The target was the toxin HicA from Bacillota.

Target sequence: MGTCSYRDFITVCTRLGLQQRQSGSRFVWEGVDPKGLYRQVSIHVHAQGRDIPSGTFNKMVKQLGFASEHEFYEFLRKHR

Starting nanobody, numbered sequentially along the chain: QVQLQESGGGLVQAGGSLRLSCAASGSSSGFSGYGWYRQAPGKQRELVAHSPSDDRTNYADSVKGRFTISRDNAKNTVYLQMNSLKPEDTAVYYCNAEEYLGDDLFEYYWGQGTQVTVSS

In silico complex, binder last:
Amino acid sequence: MGTCSYRDFITVCTRLGLQQRQSGSRFVWEGVDPKGLYRQVSIHVHAQGRDIPSGTFNKMVKQLGFASEHEFYEFLRKHR
Amino acid sequence: QVQLQESGGGLVQAGGSLRLSCAASGSSSGFSGYGWYRQAPGKQRELVAHSPSDDRTNYADSVKGRFTISRDNAKNTVYLQMNSLKPEDTAVYYCNAEEYLGDDLFEYYWGQGTQVTVSS
Repeated sequence: MGTCSYRDFITVCTRLGLQQRQSGSRFVWEGVDPKGLYRQVSIHVHAQGRDIPSGTFNKMVKQLGFASEHEFYEFLRKHR
Repeated sequence: QVQLQESGGGLVQAGGSLRLSCAASGSSSGFSGYGWYRQAPGKQRELVAHSPSDDRTNYADSVKGRFTISRDNAKNTVYLQMNSLKPEDTAVYYCNAEEYLGDDLFEYYWGQGTQVTVSS
């Protein structure tokens, strides 16, 4: 039931080895993660100082390949 | 449920042309963008062309001037016209579609891929 700033979410994308490309008003973070699977997630270009809506955060966490928000936060804590 | 089906792949001589199609279905809100990716043996999947609904198209440097992405929104279909093909273009080509679900959430879908083989 947590939330996360877009800035912290982007940190995780970077630590997973994803690359950013711009697509209109969005940044698409994509690429092959450490498990060898291709991931994609979009973030608005103006979002970095804001929190992700809670329902959206749950889905975006799974788009990155985490089983839960808890797993995501553990990764973030370890890889800041 | 969203489904993407590619077609149009095949064997072609270097210098030749192919047109790939990708028919998309199953979106209640429509698609906010389409892309073509490719993956050659032993390489990572890479973006070839991207056509977002709210901006101009983008191409990988290696295909600029040779490939053209286009779409027919009435048919929910995206195309990749590939001209002046080179053996280096040999790969499985994947359709990718983006759906905006509201609340800053975007979903991505992949097709099964279509093989393009360019012989020298």

All structures and changes in binding were computed, not measured.

The first trial put alanine in place of the binder's Gly102, a CDR3 residue without a steady target contact. With this mutation, predicted binding declined from that of the starting design, which remained the parent sequence. Ala102 also made no steady contact, but polar bonds to target Tyr6, Arg26 and Thr56 disappeared elsewhere, suggesting that glycine's flexibility helped position the loop.

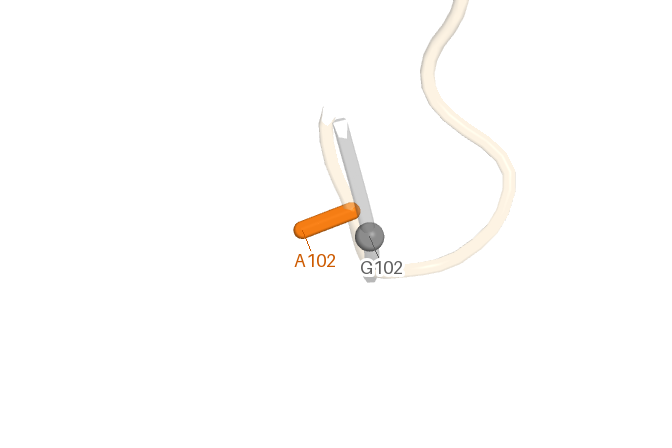
Alanine in place of Gly102, with the old residue gray, the new one orange and target residues, when near enough to be drawn, blue. Throughout, dashed lines are the polar contacts of just the one model drawn; some don't hold up in repeat predictions, and the text doesn't count them.

Next came isoleucine in place of Leu105, leucine in place of Glu107 and phenylalanine in place of Tyr108. In CDR3, Leu105 had rested on target Thr56 and Lys59, Glu107 had hydrogen-bonded to target Gln63, and Tyr108 had contacted target Gln40, Val41 and Ser42. Set against the parent sequence, the variant had far inferior predicted binding. All three replacements packed against the target, but Leu107 could not form glutamate's hydrogen bond, a possible contributor.

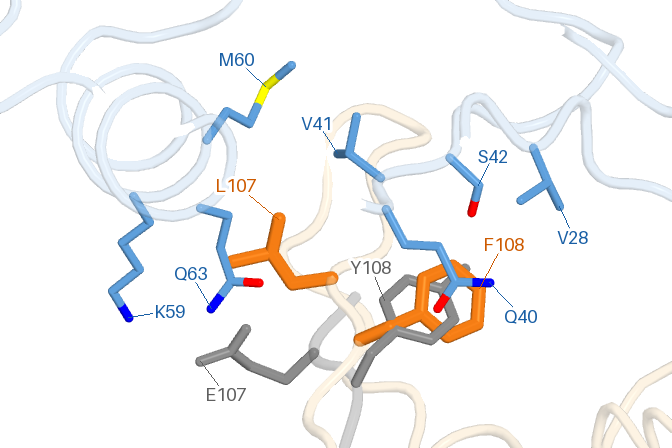
Phenylalanine in place of Tyr108 and leucine in place of Glu107, near target Val28, Gln40, Lys59 and Gln63.

The third trial combined tyrosine in place of Asp55, threonine in place of Glu98 and valine in place of Tyr108. The original residues had engaged target Gly24, Arg26 and the Gln40–Ser42 strand, respectively. The predicted outcome was a large loss relative to the parent sequence. The variant could not be placed reliably, perhaps because it gave up both a salt bridge and an aromatic contact.

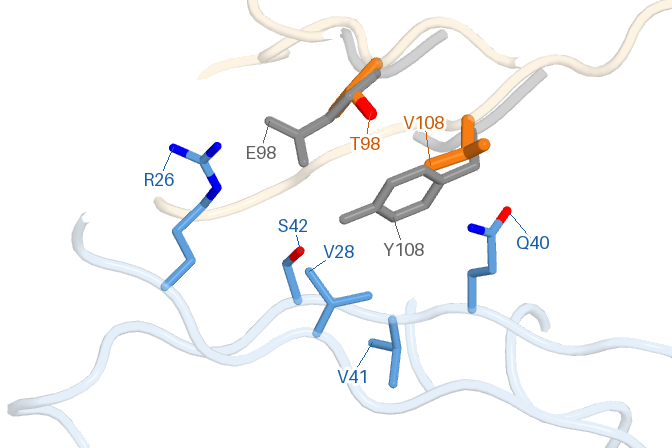
Valine in place of Tyr108 and threonine in place of Glu98, overlaid on the parent's pose near target Arg26, Gln40 and Ser42.

Proline in place of Gly102 was then combined with tyrosine in place of Leu105 and glycine in place of Phe106, whose ring had lain against target Arg26, Ser42 and His44. Binding was expected to be much weaker than the parent's. Tyr105 reached target Val41 and Met60, and Gly106 paired with the backbone of target Ser42. Losing the ring or stiffening the loop may have outweighed these additions.

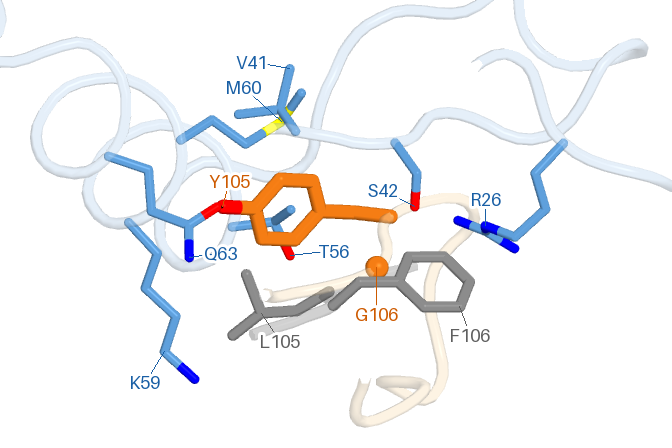
Tyrosine in place of Leu105 and glycine in place of Phe106, near target Arg26, Ser42, Thr56 and Met60.

The fifth trial put leucine in place of Asn96, a framework residue hydrogen-bonded to target Gln40. When it was introduced into the parent sequence, predicted binding declined sharply. No dependable complex emerged, plausibly because leucine could not hydrogen-bond with the glutamine's amide.

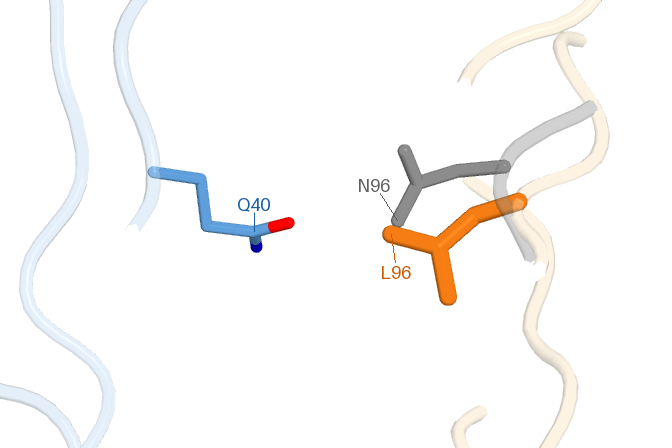
Leucine in place of Asn96, beside target Gln40.

In CDR3, leucine in place of Asp103, alanine in place of Asp104 and aspartate in place of Leu105 altered a segment that had contacted target Tyr6, His44, Thr56 and Lys59. Modelled binding was far inferior to the parent's. The binding geometry was uncertain, but removing Asp104's hydrogen bonds and putting charge at a hydrophobic contact could both have contributed.

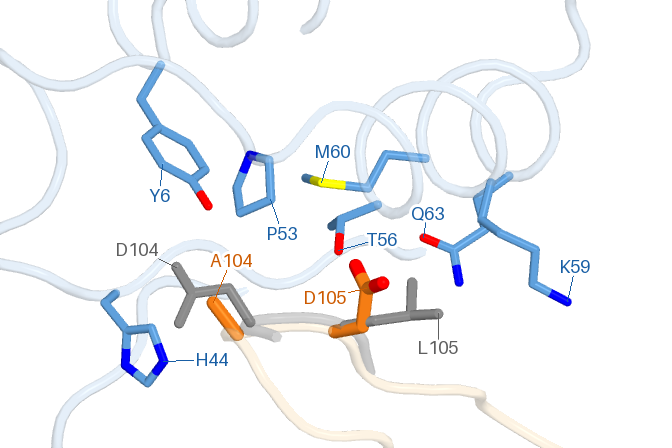
Alanine in place of Asp104 and aspartate in place of Leu105, overlaid on the parent's pose near target Tyr6, His44, Thr56 and Lys59.

The seventh trial put aspartate in place of Pro52, a CDR2 residue that had only grazed target Ser23 and Arg26. The predicted outcome was a gain, and the variant became the parent sequence. Asp52 merely brushed target Ser23 and Gly24, while neighboring binder residues lost polar bonds, so the contacts did not explain the improvement.

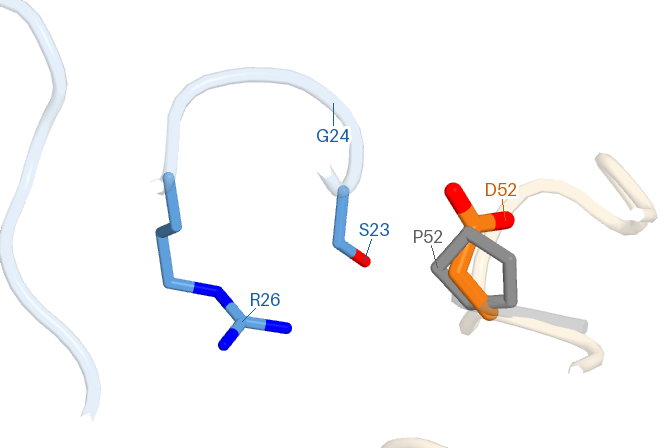
Aspartate in place of Pro52, near target Ser23, Gly24 and Arg26.

Glycine in place of Asp104 followed. In the new parent, this aspartate had hydrogen-bonded to target His44 and formed a salt bridge with target Arg50. The variant was expected to bind more weakly. Gly104 only skimmed target Ser42 and Thr56, suggesting that the carboxylate had helped anchor CDR3.

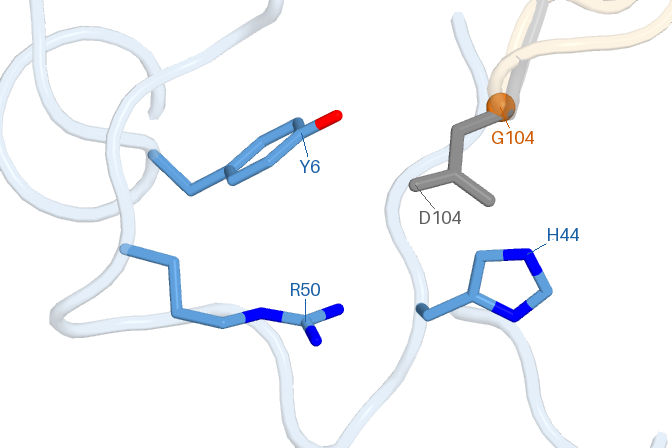
Glycine in place of Asp104, near target Tyr6, His44 and Arg50.

The ninth trial combined tyrosine in place of His50, valine in place of Phe106 and phenylalanine in place of Tyr108. His50 in CDR2 had leaned on target Arg21, Phe106 on target Arg26 and Ser42, and Tyr108 on the target's Gln40–Ser42 strand. With these mutations, predicted binding improved, and all three entered the parent sequence. Tyr50 added a hydrogen bond to the backbone of target Gln22, Val106 kept its predecessor's contacts, and Phe108 traded a hydrogen bond for packing against target Val28 and Ser42. Binder Glu98 switched its salt bridge from target Arg26 to Arg21. Broader hydrophobic packing may have helped, although no mutation was isolated.

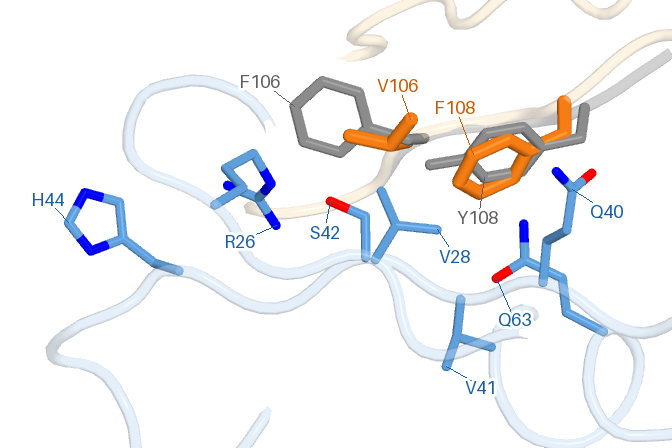
Phenylalanine in place of Tyr108 and valine in place of Phe106, near target Arg26, Val28, Gln40 and Ser42.

Glycine in place of Asp104 was next combined with phenylalanine in place of Leu105 and serine in place of Phe108. Asp104 had by then engaged target Tyr6, Arg26 and Arg50, while the other two had covered the target's Thr56 helix and Gln40 strand. Predicted binding was far inferior to the parent's. No trustworthy arrangement was found, possibly because salt bridges and aromatic packing were removed together.

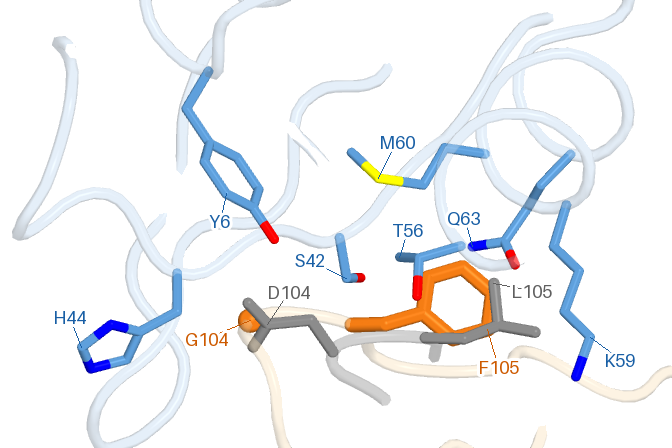
Phenylalanine in place of Leu105 and glycine in place of Asp104, near target Tyr6, His44, Thr56 and Lys59.

The eleventh trial put histidine in place of Tyr50, asparagine in place of Ser53 and isoleucine in place of Leu101. Only Tyr50 had made firm contacts, with target Arg21 and Gln22. The predicted outcome was essentially no change, and the parent sequence was kept. His50 hydrogen-bonded to target Arg21 and Ser23, probably compensating for the tyrosine, while the other replacements made no steady contact.

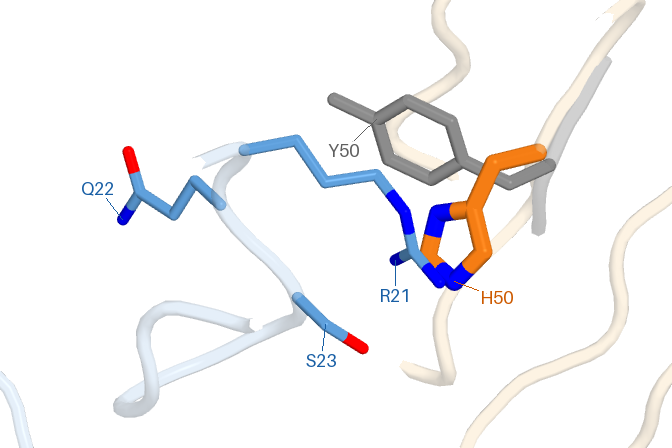
Histidine in place of Tyr50, near target Arg21, Gln22 and Ser23.

Glutamate in place of Asp103, histidine in place of Glu107 and isoleucine in place of Phe108 came next. The original residues had contacted target Thr56, Gln63 and the strands around Val28 and Val41, respectively. Much weaker binding than the parent's was expected. The new contacts could not be established, though losing the flat ring at binder position 108 was one plausible cause.

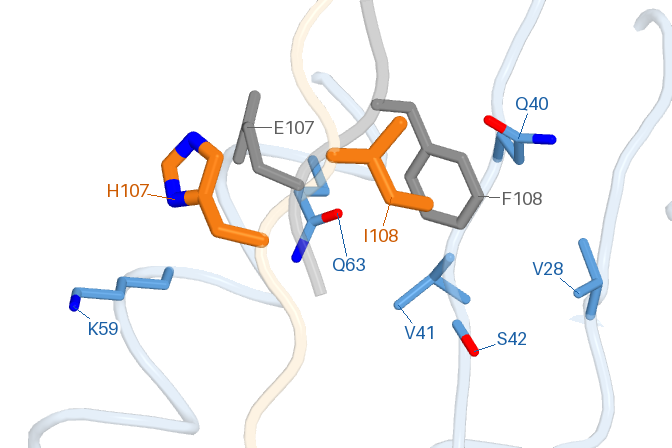
Isoleucine in place of Phe108 and histidine in place of Glu107, near target Val28, Val41 and Gln63.

The thirteenth trial tested only methionine in place of Phe108, whose ring had covered target Val28, Gln40, Val41 and Ser42. When it was introduced into the parent sequence, predicted binding declined steeply. Met108 missed target Val41, and binder Asp104 lost its salt bridge to target Arg26. Hydrophobicity alone thus seemed insufficient, with a rigid ring fitting these strands better than a flexible chain.

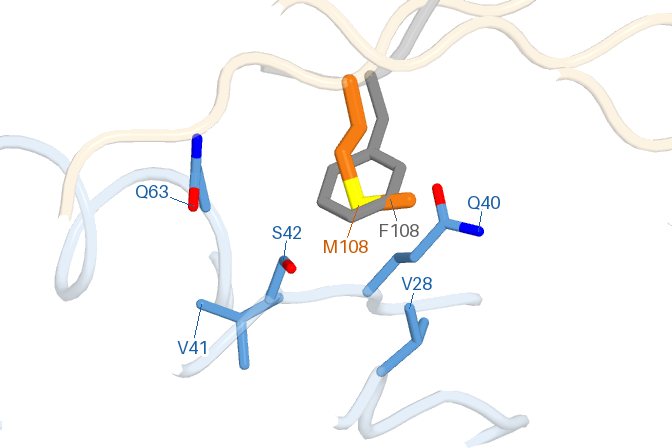
Methionine in place of Phe108, near target Val28, Gln40, Val41 and Ser42.

Glutamine in place of Glu98 neutralized a CDR3 residue that had formed a salt bridge with target Arg21 and a hydrogen bond with target Ser23. Predicted binding was about equal to that of the parent sequence, which was retained. Gln98 made only glancing contacts, so those bonds apparently added little, perhaps because removing water from a charge offset their benefit.

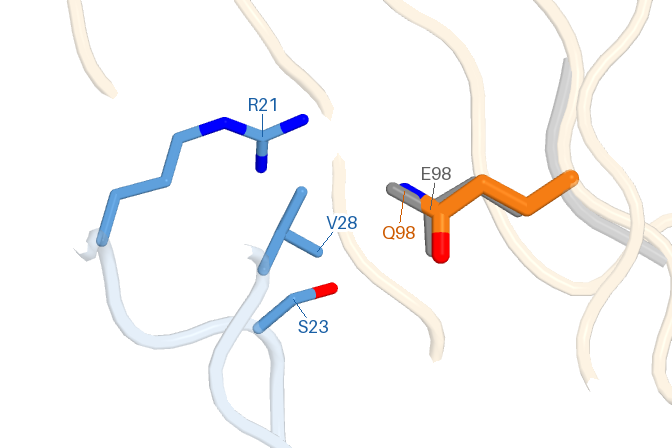
Glutamine in place of Glu98, near target Arg21, Ser23 and Val28.

The fifteenth trial isolated histidine in place of Tyr50, the partner of target Arg21 and Gln22. The predicted outcome was neither gain nor loss, and the parent sequence stood. His50 again hydrogen-bonded to target Arg21 and Ser23. Either polar ring appeared adequate, suggesting that the ninth trial's gain came mainly from Val106, Phe108 or both.

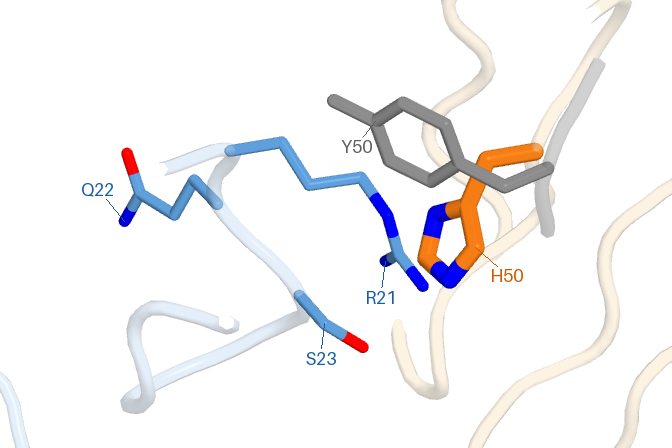
Histidine in place of Tyr50, beside target Arg21, Gln22 and Ser23.

Tryptophan was then put in place of Asp52, which had come to rest on target Ser23 and hydrogen-bond to the backbone of target Gly24. The variant was expected to bind more weakly than the parent. Trp52 bonded to target Ser23 instead, while binder Tyr50 and Glu98 lost their bonds to target Gln22 and Arg21, respectively. The bulky indole may have displaced its neighbors.

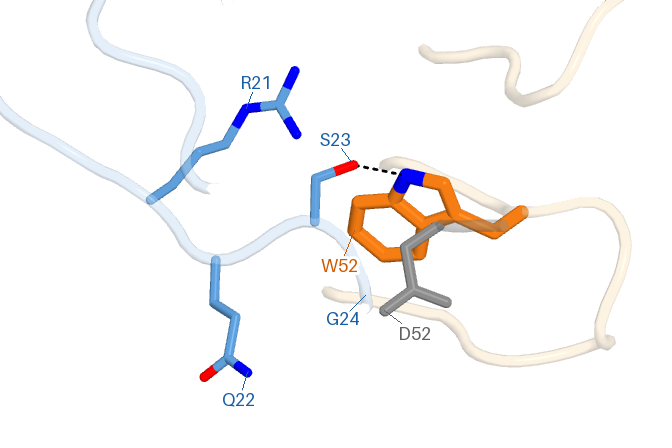
Tryptophan in place of Asp52, near target Arg21 through Gly24.

The seventeenth trial put lysine in place of Glu99, a CDR3 residue with no persistent target contact. Predicted binding held steady, and the parent sequence was unchanged. Lys99 likewise found no partner, probably explaining why charge reversal was tolerated, although binder Glu107 lost its hydrogen bond to target Gln63.

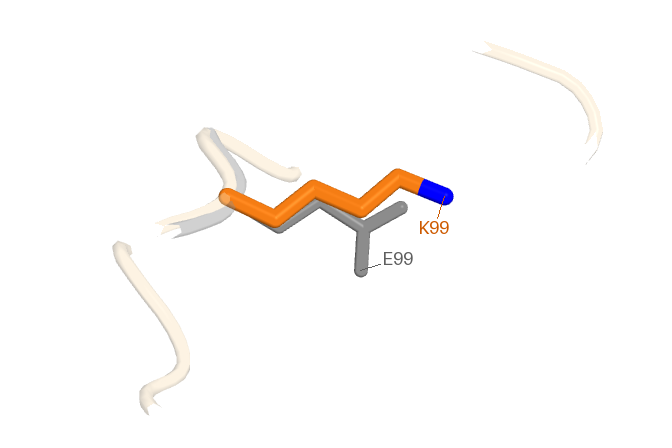
Lysine in place of Glu99, with no target residue near enough to be drawn.

Another trial combined histidine in place of Tyr50, serine in place of Val106 and tyrosine in place of Phe108. The original residues had packed against target strand residues including Arg21, Arg26 and Val28, respectively. Set against the parent sequence, the variant had inferior predicted binding. His50 regained its earlier bonds, Ser106 exchanged packing for a hydrogen bond to target Ser42, and Tyr108 lost contact with target Val28 and Ser42. Since His50 alone had been neutral, the more polar CDR3 pair was the likely cause.

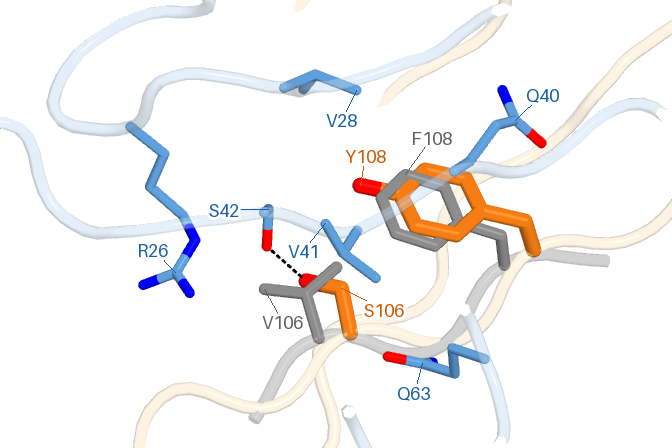
Tyrosine in place of Phe108 and serine in place of Val106, near target Arg26, Val28 and Ser42.

The best design came from the ninth trial and carried Tyr50, Asp52, Val106 and Phe108. Its interface was modelled with confidence, and its predicted binding was far better than the starting design's.

Final sequence: QVQLQESGGGLVQAGGSLRLSCAASGSSSGFSGYGWYRQAPGKQRELVAYSDSDDRTNYADSVKGRFTISRDNAKNTVYLQMNSLKPEDTAVYYCNAEEYLGDDLVEFYWGQGTQVTVSS

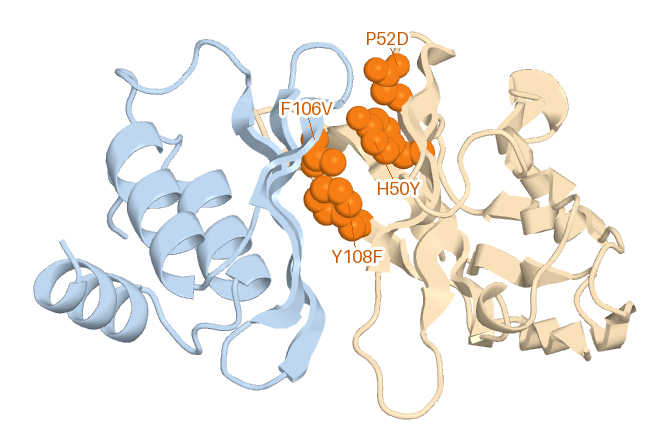
The final complex, with the target pale blue, the binder pale orange and the side chains that differed from the start as orange spheres.

Overall, the predictions favored a binder whose CDR3 laid phenylalanine at position 108 across the target strands bearing Val28 and Gln40–Ser42, with nonpolar valine at 106. They also favored binder Asp104 near target Arg26 and Arg50, framework Asn96 opposite target Gln40, and the small, polar Asp52 beside target Ser23 and Gly24. Binder Leu105 and Glu107 contacted the target's Thr56–Gln63 helix but were never changed alone, and framework Tyr37 and Trp110, against target Tyr38, went untested. Binder position 50 accepted histidine or tyrosine, 98 accepted glutamine and 99 accepted lysine. The predictions argued against losing the ring at 108, the carboxylate at 104 or the amide at 96, and against tryptophan at 52 or alanine in place of Gly102.